A helical minibinder against a Streptomyces immunity protein

A tyrosine, set on a strand beside a small loop bearing leucine and proline, is the landmark of this site on the Immunity protein 35 domain-containing protein from Streptomyces. Facing it is a minibinder of 83 residues. All structures here are predicted, and every verdict on binding is computed from them rather than measured.

Target sequence: MQAASSPVERMLKGRGLFLSVERSDAAEVVYVCVDDGLPGGYPVGYVISSRTGTWSAYARVRPGRIFATDEISSGLESVDEAVRAVVAHARYDDVLTA

Starting binder: SKEKLVEKLLDKLRLIYKGLLEALKGYDEKYQEELAKKVEERAQEFLDKAKNSSKDEIIKLFSEIAKKIFKDFRKILAKAIKS

The binder's first helix runs from target D36 and L38, past that tyrosine, Y42, to I48 and Y58. Its third helix meets target P39, E22 and A26. All edits are to the binder, and each mutant is built on and compared with the working design, the best so far.

Predicted binding to the target under K18W is preserved. The lysine, on the first helix, only grazes target Y46 and F67, whereas tryptophan rests against A68. Binder D11 meanwhile loses its packing on target Y42, perhaps offsetting the gain, and the edit is not kept.

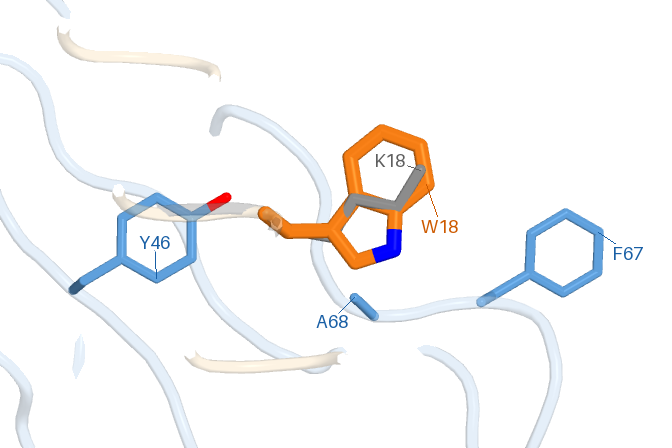
K18W beside target Y46, F67 and A68, with the old side chain gray, the new one orange and target residues blue. These views use one predicted model apiece and draw its polar contacts as dashes; only those that persist from model to model count as bonds in the text.

If the binder is given D11F, L15W, A23V and L77I, it is expected to bind worse. Binder D11 and L15 originally lie against target Y42, while A23 and L77 make only glancing contact. The mutant cannot be placed reliably; two large rings may crowd the tyrosine, but no edit can be singled out.

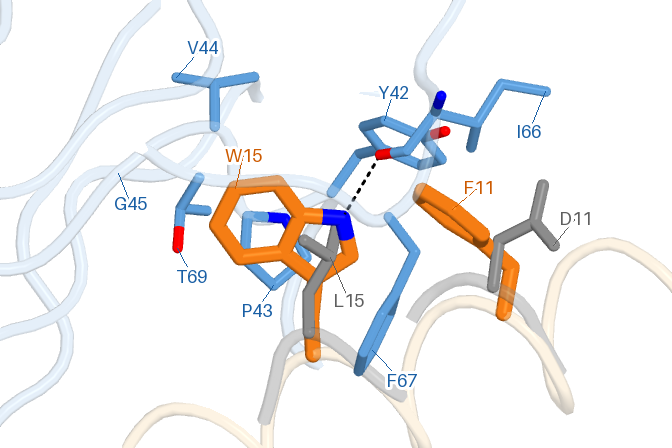
L15W and D11F near target Y42, P43, I66 and F67.

Modelling L5Y suggests poorer binding. The leucine, near the start of the first helix, makes a nonpolar contact with target L38. Tyrosine may be too bulky there, although the mutant yields no dependable complex to confirm it.

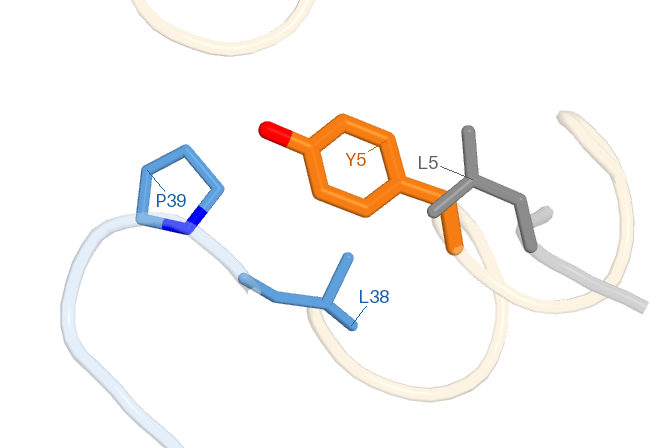
L5Y beside target L38 and P39.

Under L5M, computed binding is essentially preserved. Flexible methionine keeps the contact with target L38, which gains binder L9 as a partner and loses K12. The position seems to accept a nonaromatic, hydrophobic chain, and the leucine stays.

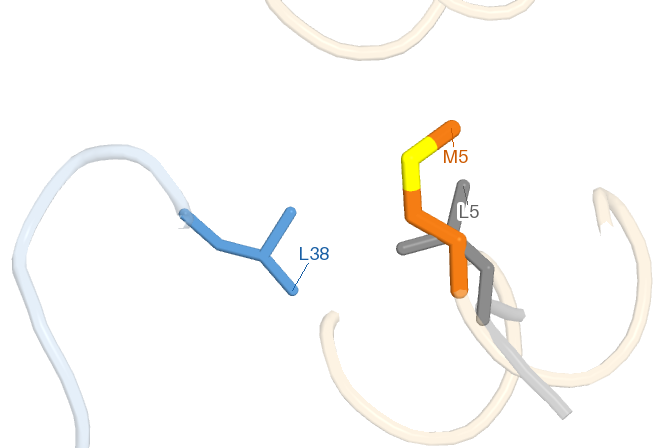
L5M beside target L38.

Given F70K, the binder is predicted to bind far better. Both side chains reach from the third helix to pack against target E22, and binder L20 now does so too. The likely reason is that a positive amine suits a carboxylate better than a phenyl ring does, though no salt bridge appears. This becomes the working design.

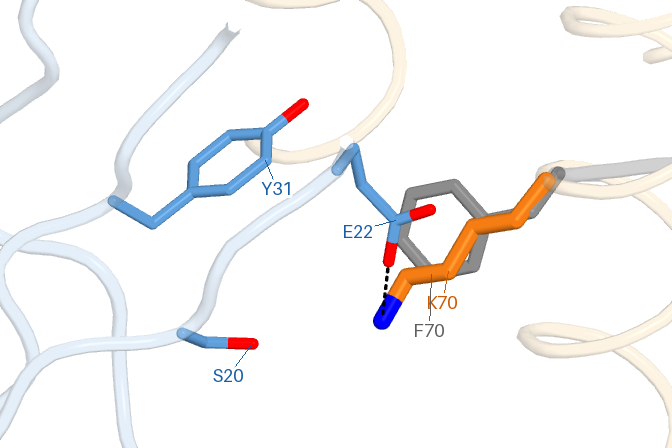
F70K with target S20, E22 and Y31.

Evaluating K8E, L15F, E22A and K70R together predicts far poorer binding, with no trustworthy arrangement of the complex. K8E puts an acid where lysine forms a salt bridge with target D36, and E22A removes the group that hydrogen bonds to target Y58. Either could hurt, as could the larger side chains facing target Y42 and E22.

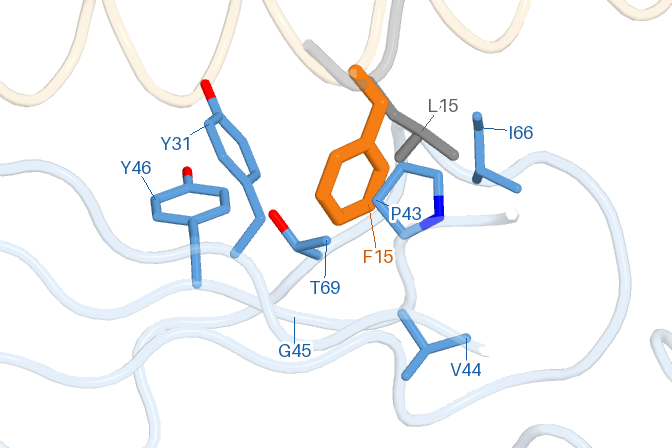
L15F among target Y31, P43, Y46 and I66.

Modelled binding under D11E, L20E, I59V and I81L is greatly impaired. The new E20 hydrogen bonds to target Y31 but sits near target E22, where like charges probably repel. Binder position 11 also loses its hold on target Y42, position 59 its contact with L38, and K8 its salt bridge with D36, so the cost may be shared.

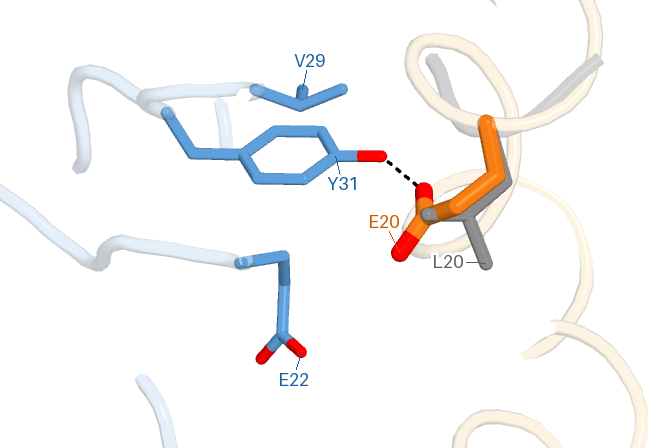
L20E with target E22, V29 and Y31.

With K8R, the binder is expected to bind better. Arginine retains the salt bridge to target D36 and trades packing on D36 and L38 for packing on Y42 and V95, with a hydrogen bond to the V95 backbone. Its broad guanidinium group plausibly serves several partners more easily than lysine's amine. The edit is carried forward.

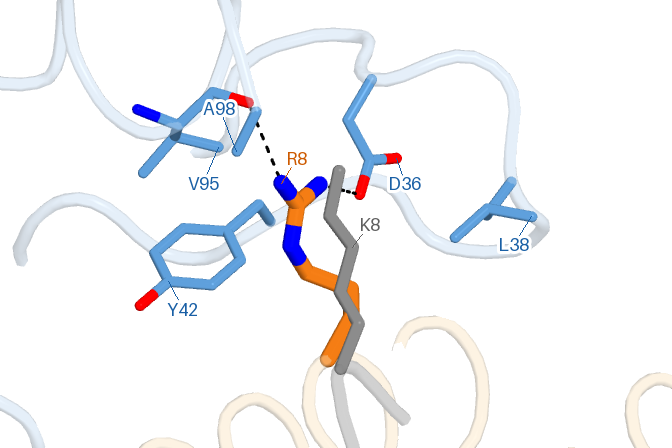
K8R among target D36, L38, Y42 and V95.

The calculation for G19P suggests poorer binding. Glycine, midway along the first helix, lies lightly over target V29, Y31, Y46 and I48. Proline packs against both tyrosines, but binder R8, D11 and K12 lose packing on target V95, Y42 and L38, respectively. The ring may shift how this helix sits, and glycine is retained.

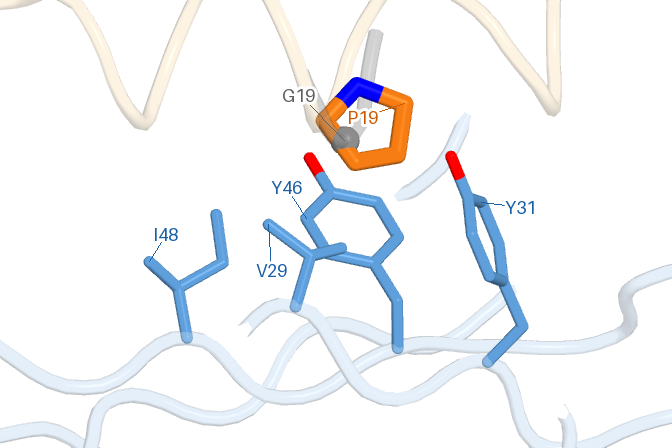
G19P facing target V29, Y31, Y46 and I48.

Binding under A23V is predicted to be preserved. Alanine skims target A27, V29 and I48, and the larger valine settles against A27. There appears to be room for it but little reward, so the working design stands.

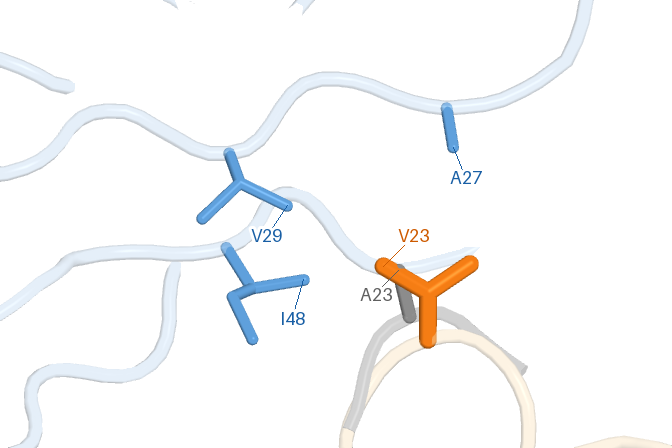
A23V near target A27, V29 and I48.

If the binder receives E22N, the prediction is that it binds better. Its glutamate packs against target I48 and Y58 and hydrogen bonds to Y58; asparagine still touches Y58 but bonds to Y46 instead. Reaching Y46, or shedding a negative charge beside this aromatic patch, may account for the gain. N22 joins the working design.

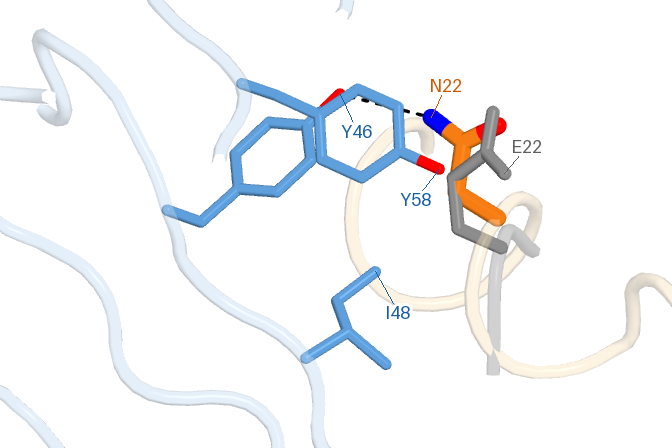
Binder E22N with target Y46, I48 and Y58.

Modelling K18E, L20A, N22W and R74Q points to far poorer binding. Binder E18 and W22 both hydrogen bond to target T69, and the tryptophan spreads over Y46, I48 and Y58. However, R74Q removes a salt bridge to target E22. That loss may outweigh the added contacts, though it is not tested alone.

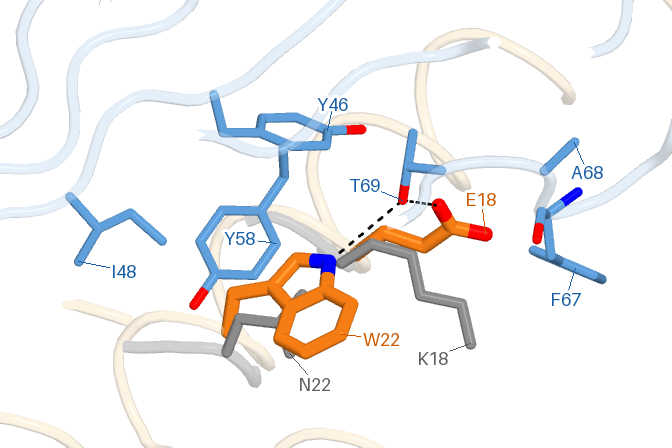
N22W and K18E with target Y46, Y58, F67 and T69.

Computed binding under K18E, A23V, F73Y and I81V is improved. Where lysine hardly engages, E18 lies against the target loop at F67 and A68 and hydrogen bonds to the A68 and T69 backbone and the T69 side chain, a natural role for a carboxylate. Binder V23 adds contact with target A27, Y73 newly reaches target E22, and V81 draws back from A26. All four edits are kept, and the credit cannot be divided.

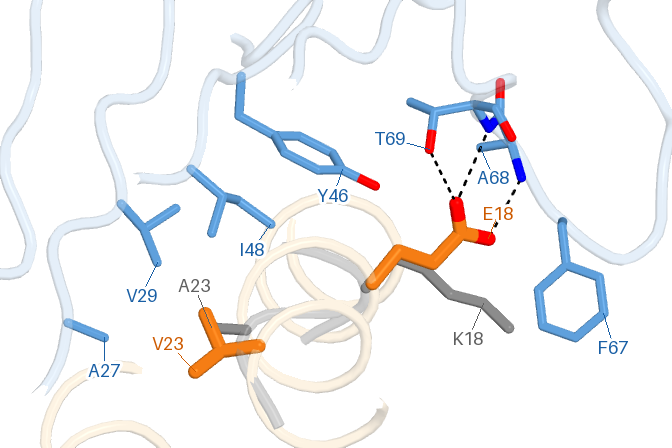
K18E and A23V with target A27, I48, F67, A68 and T69.

Given K12E, L20F, V23D and I59F, the binder is expected to bind far worse. No reliable complex emerges, so only the old contacts offer clues. K12E reverses a charge paired with target D36, and V23D puts an acid against nonpolar A27 and I48. The phenylalanines may add crowding near target Y31 and P39.

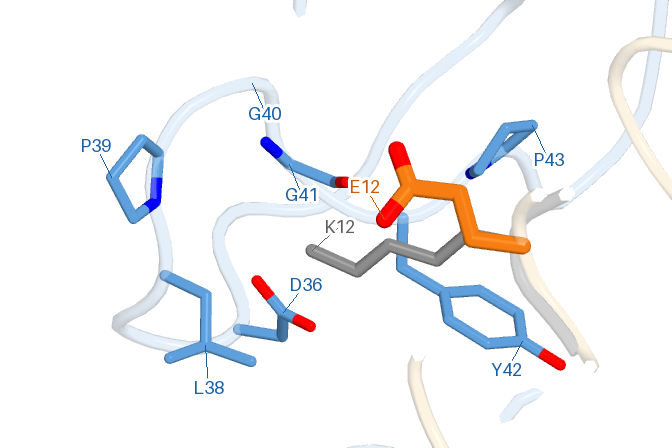
K12E, laid onto the earlier design's pose, near target D36, L38, G41 and Y42.

Recomputing G19P on the present working design suggests unchanged binding. Proline now packs against target V29 and I48 as well as Y31 and Y46, but binder K12 loses its salt bridge with target D36, among other shifts. The cost of proline evidently depends on the surrounding sequence, and glycine again stays.

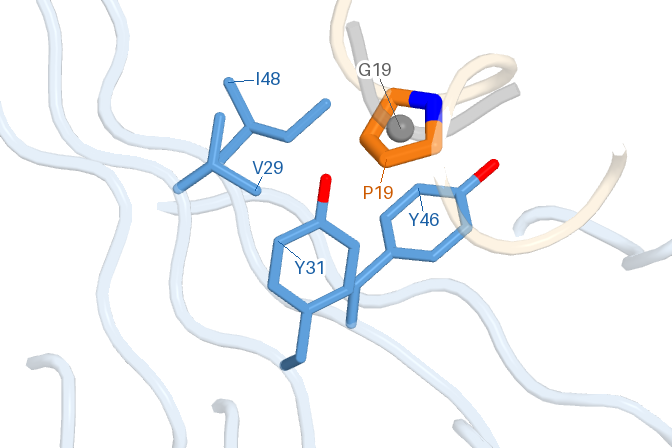
G19P in the later design, with target V29, Y31, Y46 and I48.

Predicted binding under N22K is preserved. Lysine keeps the hydrogen bond to target Y46 and lays its chain along Y46, I48 and Y58, while binder V23 loses contact with I48. This fits a preference for a nonacidic partner to Y46. Asparagine remains.

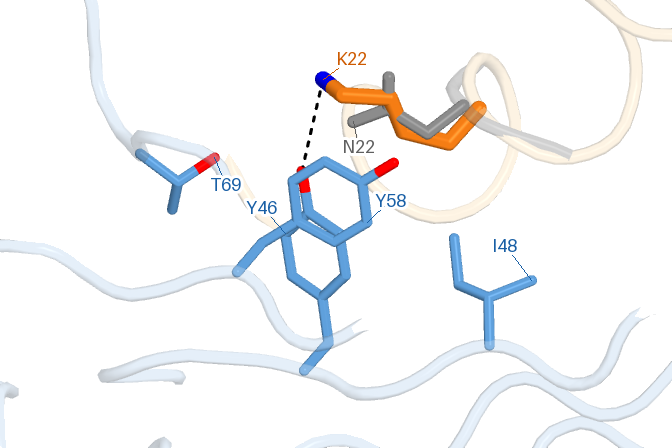
N22K with target Y46, I48, Y58 and T69.

If the binder takes R8Q, G19K, L21N and Y73S, it is predicted to bind far worse, and its placement becomes uncertain. The edits remove a charge paired with target D36 and a ring resting on target E22, and put a long lysine where glycine faces the strands. Any of these could contribute; binder L21 has no consistent target contact to lose.

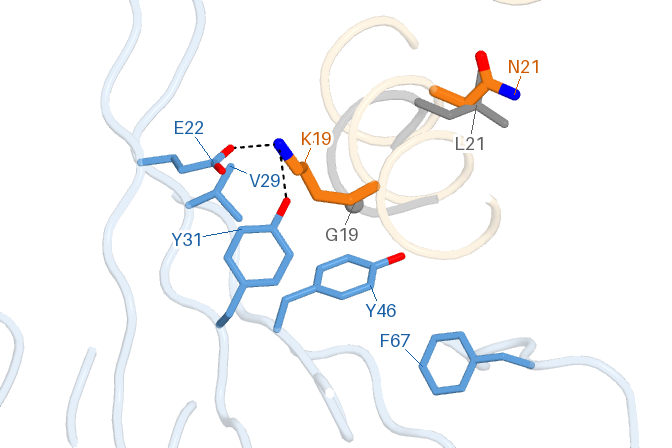
G19K and L21N near target V29, Y31, Y46 and F67.

Modelling G19V, L20V, I59T and R74M suggests far poorer binding. Binder V19 packs against target V29, Y31 and Y46, but hydrogen bonds from D11 to target Y42 and from the I16 backbone to target Y31 vanish, as though valine displaced the helix. R74M also forfeits a salt bridge with target E22, although binder K70 forms one. The causes remain entangled.

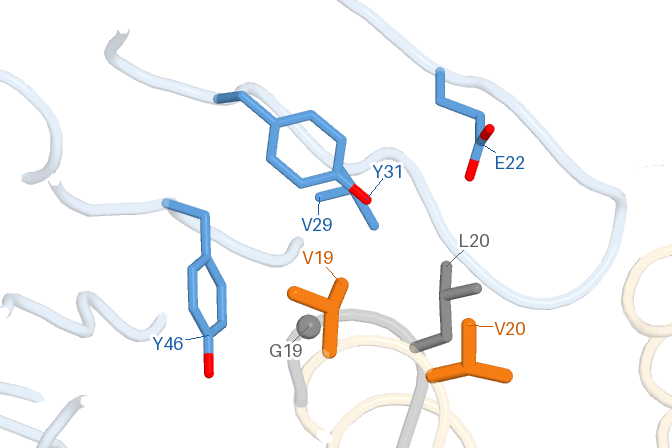
G19V and L20V with target E22, V29, Y31 and Y46.

The best design overall carries K8R, K18E, E22N, A23V, F70K, F73Y and I81V. Its interface is modelled with confidence, and it is predicted to bind far better than the starting binder.

Final binder: SKEKLVERLLDKLRLIYEGLLNVLKGYDEKYQEELAKKVEERAQEFLDKAKNSSKDEIIKLFSEIAKKIKKDYRKILAKAVKS

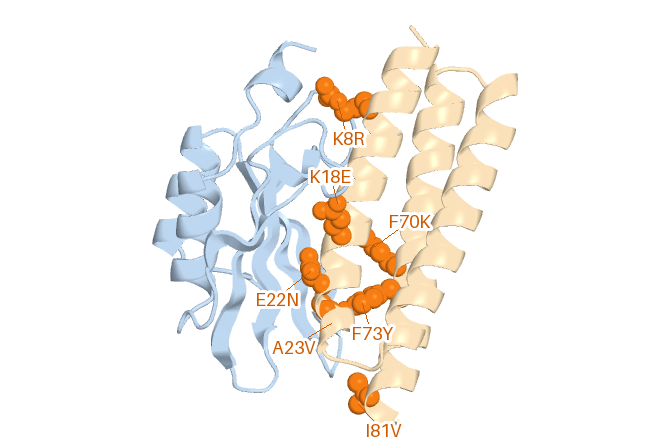
The final complex, with the target pale blue, the binder pale orange and side chains that differ from the start as orange spheres.

The predictions favor a binder that meets the target's acids with positive charge: arginine at 8 and lysine at 12 for target D36, and lysine at 70 and arginine at 74 for target E22. Lysine at 70 gives the largest gain traced to one edit. They also favor a nonacidic hydrogen bonding partner for target Y46 at binder position 22, either asparagine or lysine, and leucine or methionine at 5 against target L38. Support is less direct, coming from combined edits, for binder D11 and L15 around target Y42, glutamate at 18 against the F67 to T69 loop, and tyrosine at 73 beside target E22.

Where the first helix crosses the target's strands, small residues are favored: glycine at 19, and alanine or valine at 23. Tyrosine at 5 is disfavored, and proline at 19 is neutral at best. On the evidence of combined edits, the other things to avoid are acids at binder positions 8, 12, 20 and 23, aromatic bulk at 15, valine or lysine at 19, and loss of the positive charge at 74.